Designing a minibinder against a bacterial DUF2203 family protein

The target is a bacterial DUF2203 family protein, or possibly one domain of it.

Target sequence: MPFSDFRVFTIEEANALVPKIARLTERTQRRLDALGAPVDGDKDGLDDAARRIIETWARSVLVHGGQPKGVFTVDFRAPDPNLLWCWAPGERAICHRHFTWESFRDRVSISQRDDFWPGRN

Starting binder: DEAAFPSGFLTPEQLAQLRPMLRLFRETLRRAGRNTRIREKARRAFREFLRNLEFPPYSFYPRRR

Modelled complex:
């Protein structure tokens, strides 16, 4: 079955969620920074702790209807079924998009797509 | 239903990539001590690595398989 399980977000709805996603993400980054302190003798335990922190973040994003794409990057299903709004840490609003078959690295600015449409200027 | 959702979001291959980068990050923070600028640089480098560590698409969906 295709992507019917994820919430569909208008760009306005995705933008409304960005502050919460950003705050969640910032807390998670701080928890990973705390693991950067030395932990004697337990290499496997540290790897498990880092994995759990990352996975807790991903599950929290899922609870809000976002799609964790990479570690700390998030996609939101757009009304166009081939399109995802995307967000990365430091972005104050949704400003990029990519197609569902693309990686996060292939994302394009929404402004570039808007500039492509004649008469919208 | 056949849930194909992995027990975690990271594959064994991704964990193998994460381990040395996490070790490097920890060691860099340890060596930096109180030097805030070096610690910030280390955090940015680690976050850049994490940004390129993409989850498999199937890890986000409940699956019957």

All structures and outcomes here are model predictions, and none was measured in an experiment.

Step 1 was F9P, in a binder loop where the phenylalanine lay against the target's E55, A58, R59 and L62. The ranking hardly moved, and the starting design remained the template. Proline made no lasting target contact, but binder F60 picked up target L62, which may have offset the loss.

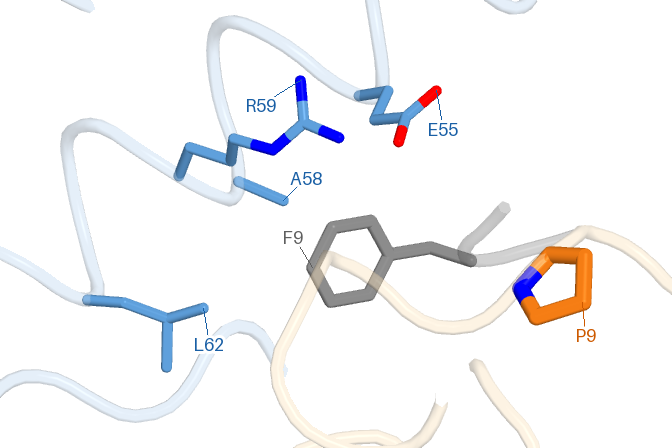
F9P beside target E55, A58, R59 and L62, with the old side chain gray, the new one orange and target residues blue. In every panel, a dashed line is a polar contact in that particular model; the text follows the consensus of the predictions, so the two can differ.

Step 2 tried L18Y in the binder's first helix, where leucine only grazed target I54. The variant underperformed in silico and was dropped. It could not be placed reliably on the target, perhaps because the longer, rigid ring lacked room.

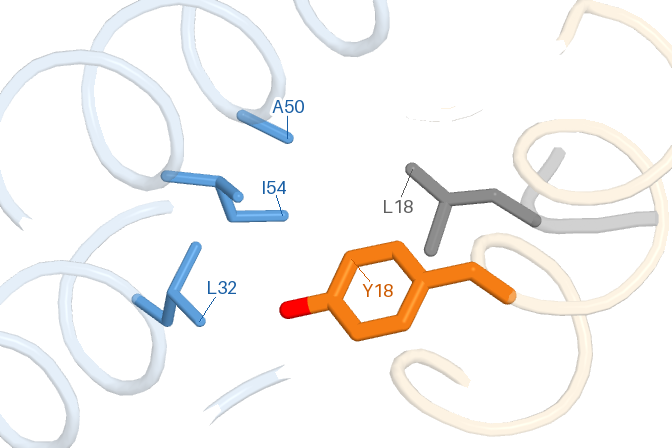
L18Y with target L32, A50 and I54.

Step 3 made R51L in the second helix, replacing an arginine that brushed target V71, T73, A88 and P89. This was predicted to improve binding and became the template. L51 met target F104 and formed a backbone hydrogen bond with target V71, while binder E54 gained a salt bridge to target K69. A compact hydrophobic side chain probably suited this largely nonpolar patch better than a long, charged one.

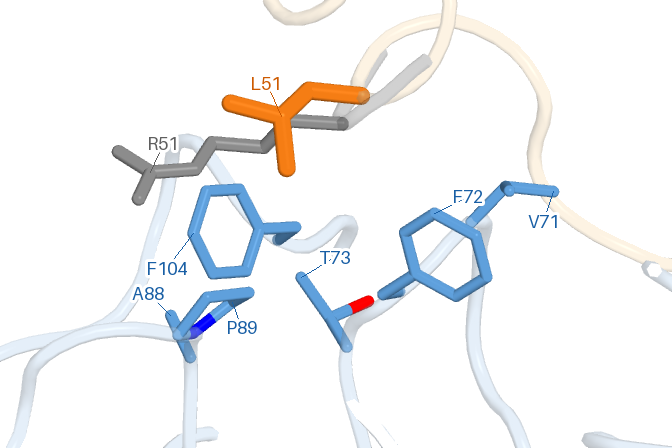
R51L with target V71, F72, T73, A88, P89 and F104.

Step 4 combined L22F, R47Y and F55L. Binder L22 had sat loosely by target L46, D47 and A50, and binder R47 had formed a salt bridge with target D33. Binder loop residue F55 had nestled among target I54, W57 and P68 through V71, with a backbone hydrogen bond to K69. The combination ranked worse and was discarded. F22 engaged target L35, L46 and A50, and Y47 reached target Q29 and F72 while hydrogen bonding to D33. L55, however, held only target P68 and K69. That shrunken contact was a plausible cause, though three simultaneous mutations left the blame uncertain.

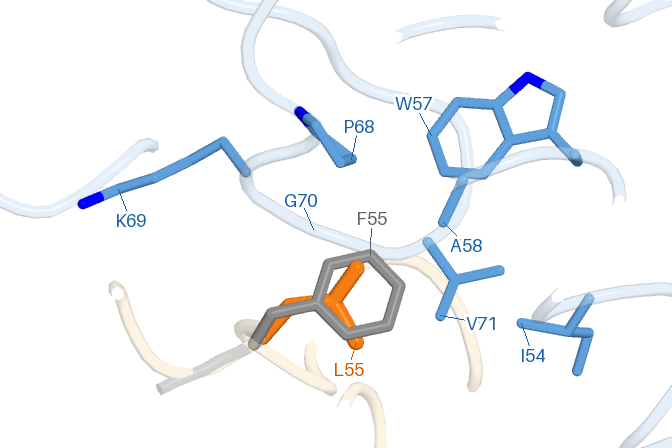
F55L with target I54, W57, A58, P68, K69, G70 and V71.

Step 5 put a larger ring into that same target pocket with F55W. It underperformed the template and was not kept. Tryptophan retained the backbone bond and contacts with target K69, G70 and V71, but lost I54, W57 and P68. It was probably too bulky to sit as deeply as phenylalanine.

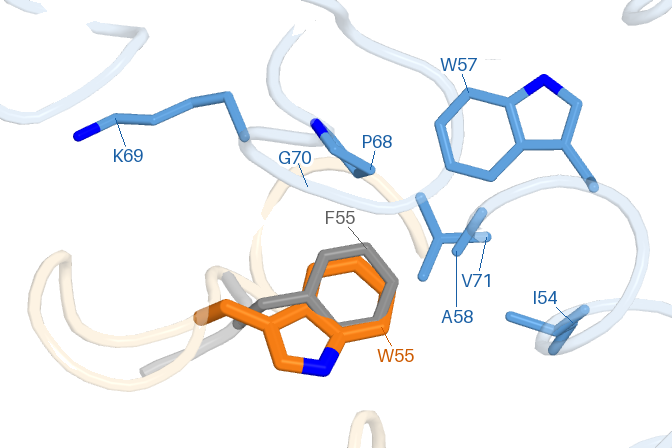
F55W with target I54, W57, A58, P68, K69, G70 and V71.

Step 6 was P20V, at a first-helix position with no regular target contact. The variant ranked better and was carried forward. Valine stayed clear of the target too, and the salt bridge from binder E54 to target K69 disappeared, so the contacts did not explain the gain. Restoring the backbone NH that proline lacks may have steadied the helix.

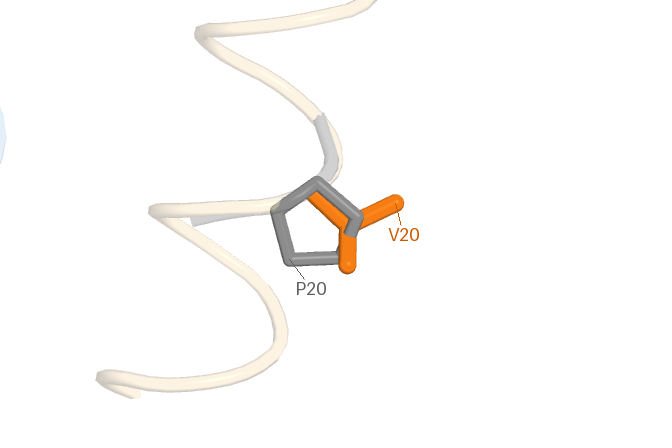
P20V, with no target residue near enough to be drawn.

Step 7 tested F55L alone, where phenylalanine now touched target I54, W57, A58 and P68 through V71. The mutation was predicted to impair binding and was rejected. Leucine again kept only target P68 and K69, including the backbone bond. With both a smaller and a larger replacement losing contacts, the pocket seemed sized for phenylalanine.

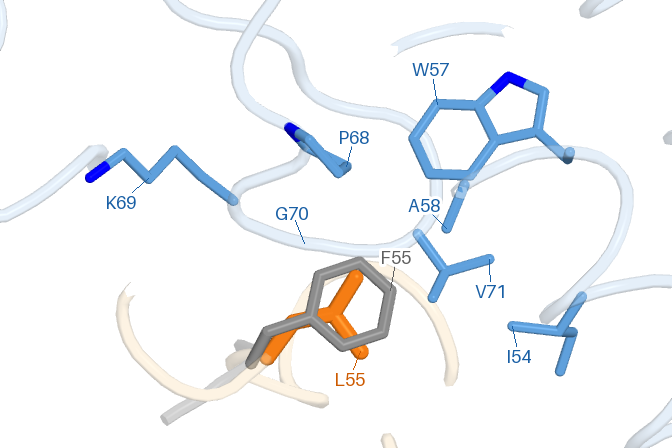
F55L on its own, with target I54, W57, A58, P68, K69, G70 and V71.

Step 8 introduced F25Q, L29D and E54L together. In the first helix, F25 had rested on target D33 and G36, and L29 on G36. Binder loop residue E54 had hydrogen bonded to the backbone of target F104. This variant ranked far worse and was set aside. No trustworthy binding mode emerged. Two hydrophobic side chains had turned polar and a hydrogen bond acceptor had gone, and any of these could have mattered.

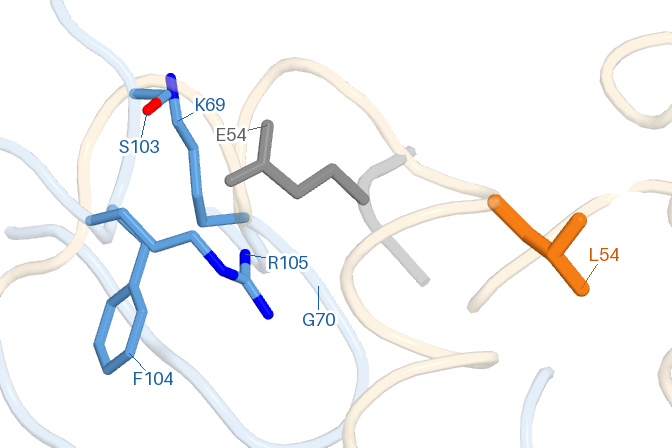
E54L laid onto the earlier design's pose, with target K69, G70, S103, F104 and R105.

Step 9 isolated E54L, removing just the glutamate that bonded to the target's F104 backbone. Predicted binding was sharply diminished, so the template stayed. Again the binder had no dependable placement. Leucine cannot accept a side-chain hydrogen bond or complement the nearby target K69 and R105, which likely explained the loss. This mutation could have accounted for step 8 by itself, leaving the effects of F25Q and L29D unknown.

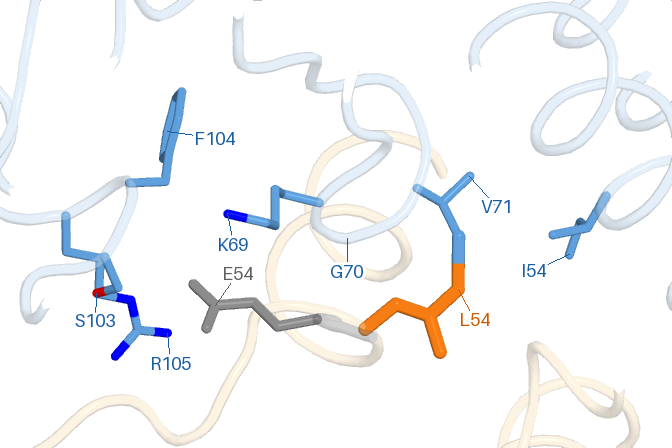
E54L with target I54, K69, G70, V71, S103, F104 and R105.

Step 10 brought in F25W, Y58P and Y61W. Binder F25 had lain against target D33 and G36. In the binder's C-terminal loop, Y58 had no consistent partner and Y61 just skimmed target P2. The trio outperformed the template in silico and replaced it. W25 added target L32, P58 met target F6, and W61 spread across target F6, L62, Q67 and P68. Both loop residues also formed backbone hydrogen bonds with target M1. The larger rings probably buried more surface, and proline may have stiffened the loop, but no single mutation could be credited.

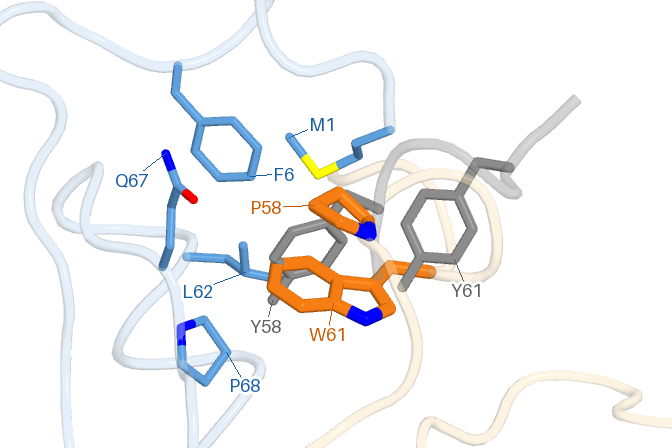
Y61W and Y58P, with the old binder laid onto the new pose, beside target M1, F6, L62, Q67 and P68.

Step 11 made L22F alone, at a leucine whose only partner was target L46. It was predicted to boost binding and joined the template. The ring reached target L35, L46, D47 and A50, apparently filling space that leucine had left open, although binder F55 lost touch with target I54. The same mutation had been in the set that ranked worse in step 4, showing how a combination can hide a favorable change.

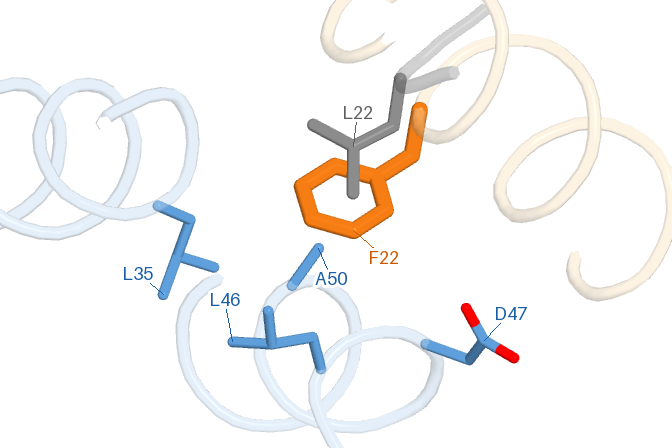
L22F with target L35, L46, D47 and A50.

Step 12 was S7N, in the binder's N-terminal loop, where serine had no stable target contact. Predicted binding was essentially unchanged, and the mutation was not adopted. Asparagine came only fleetingly near target E55 and R59, as might be expected of a peripheral position.

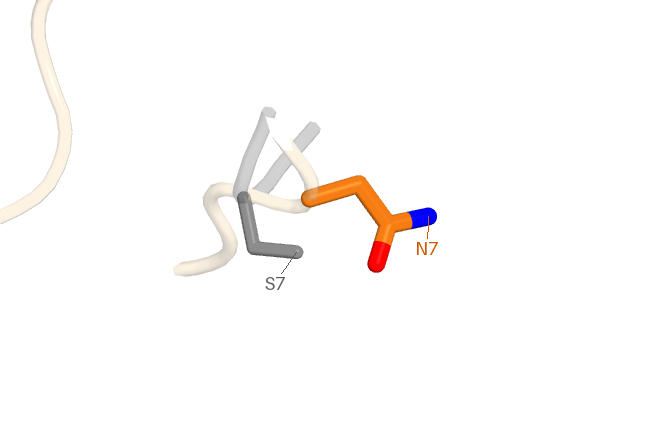
S7N, with no target residue close enough to be shown.

Step 13 grouped F22W, R30F and E54K. Binder F22 had covered target L35, L46, D47 and A50, while binder R30 had no steady partner. Binder E54 had touched target S103, paired with K69 and bonded to the F104 backbone. The set ranked far worse and was abandoned. The complex could not be modelled with confidence. Placing lysine beside target K69 was the obvious suspect, given step 9, but the two new rings may also have contributed.

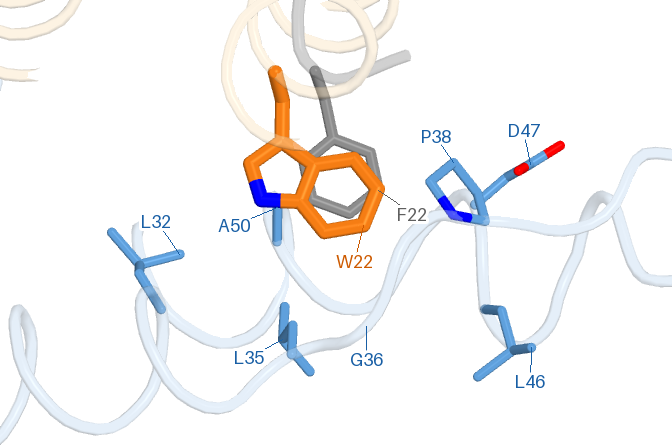
F22W with target L32, L35, G36, P38, L46, D47 and A50.

Step 14 tried F46G in the second helix, where the ring leaned on target L32. It underperformed by a wide margin and was not retained. Glycine made no persistent contact, and the losses spread: binder W25 let go of target L35, and binder W61 of target F6 and Q67. The phenylalanine may have supported the binder's own fold, and glycine also tends to destabilize helices.

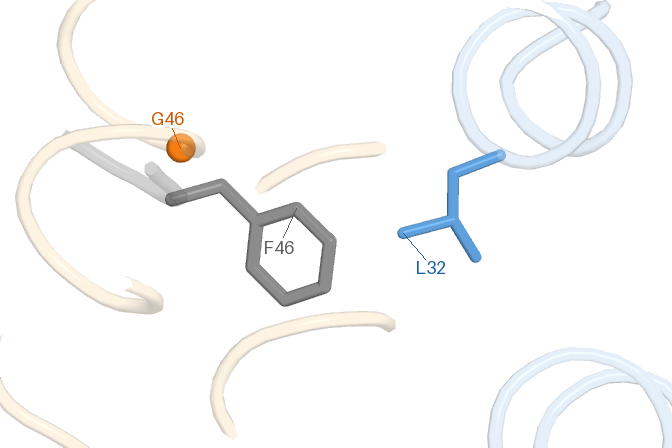
F46G with target L32.

Step 15 was W25Y, replacing a ring that lay over target D33, L35 and G36. The variant ranked worse, so tryptophan stayed. Tyrosine hydrogen bonded to target D33 but gave up the packing, and binder F46 lost target L32. One polar bond apparently did not make up for the broad contact of an indole.

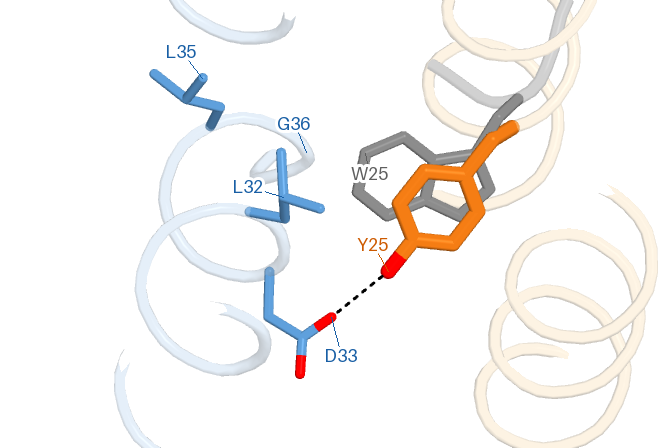
W25Y with target L32, D33, L35 and G36.

Step 16 made L10K, at a binder loop leucine that only glanced off target E55. This was predicted to impair binding severely and was discarded. No convincing pose was found, despite the prospect of a salt bridge to target E55. So light a contact could not explain the result, but the leucine may have helped hold the loop against the rest of the binder.

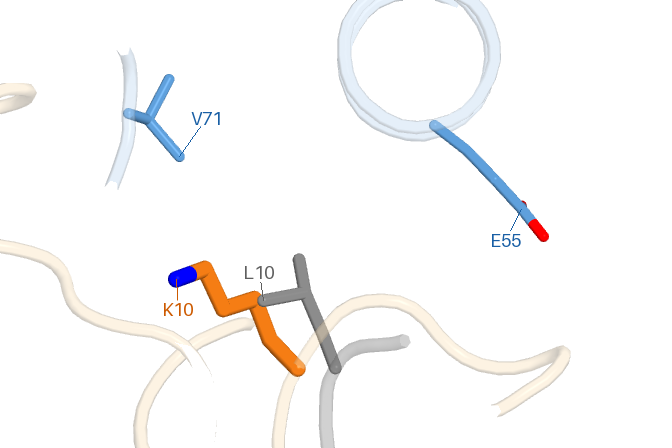
L10K with target E55 and V71.

Step 17 tried P62D in the C-terminal loop, where proline had no lasting target partner. It ranked level with the template, which was kept. Aspartate only brushed target M1 and P2, and binder W61 lost target Q67, changes that were apparently too small to matter.

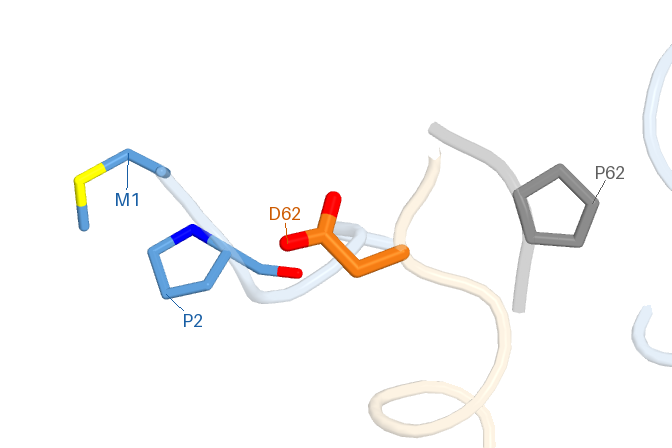
P62D, with the old binder laid onto the new pose, beside target M1 and P2.

The best design was the template from step 11, carrying P20V, L22F, F25W, R51L, Y58P and Y61W. It ranked far better than the start, and its interface was predicted with confidence.

Final binder: DEAAFPSGFLTPEQLAQLRVMFRLWRETLRRAGRNTRIREKARRAFREFLLNLEFPPPSFWPRRR

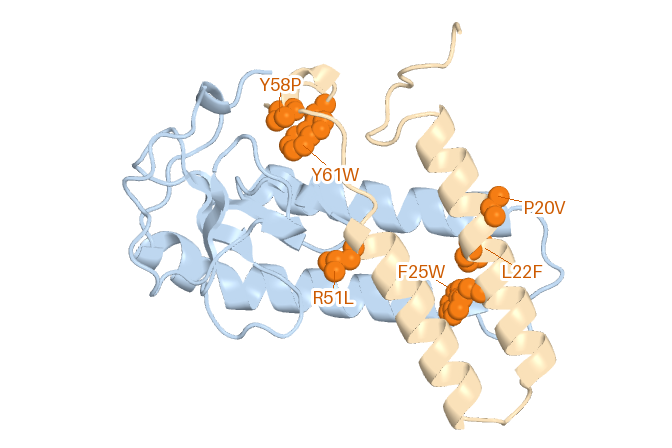
The whole final complex, with the target pale blue, the binder pale orange and side chains that differ from the start as orange spheres.

For this target, the predictions favor a binder loop with glutamate at 54, bonding to the target's F104 backbone near K69, and phenylalanine at 55, filling the pocket by target W57, P68 and V71. They favor leucine at binder 51 against target F104, with binder 50 and 51 making backbone bonds to target V71. Along the target's helical face from L32 to A50, they prefer aromatics: F22, W25 and F46 on the binder. Binder arginines 23, 43 and 47 paired with target D47 and D33, though none was tested alone. Binder P58 and W61, favored as a set with W25, covered the patch around target F6, and valine was preferred to proline at binder 20.

The predictions argue against removing the acid at binder 54, swapping its neighbor F55 for leucine or tryptophan, or placing tyrosine at 18 or 25, glycine at 46 or lysine at 10. Binder positions 7, 9 and 62 tolerated the one substitution tried at each.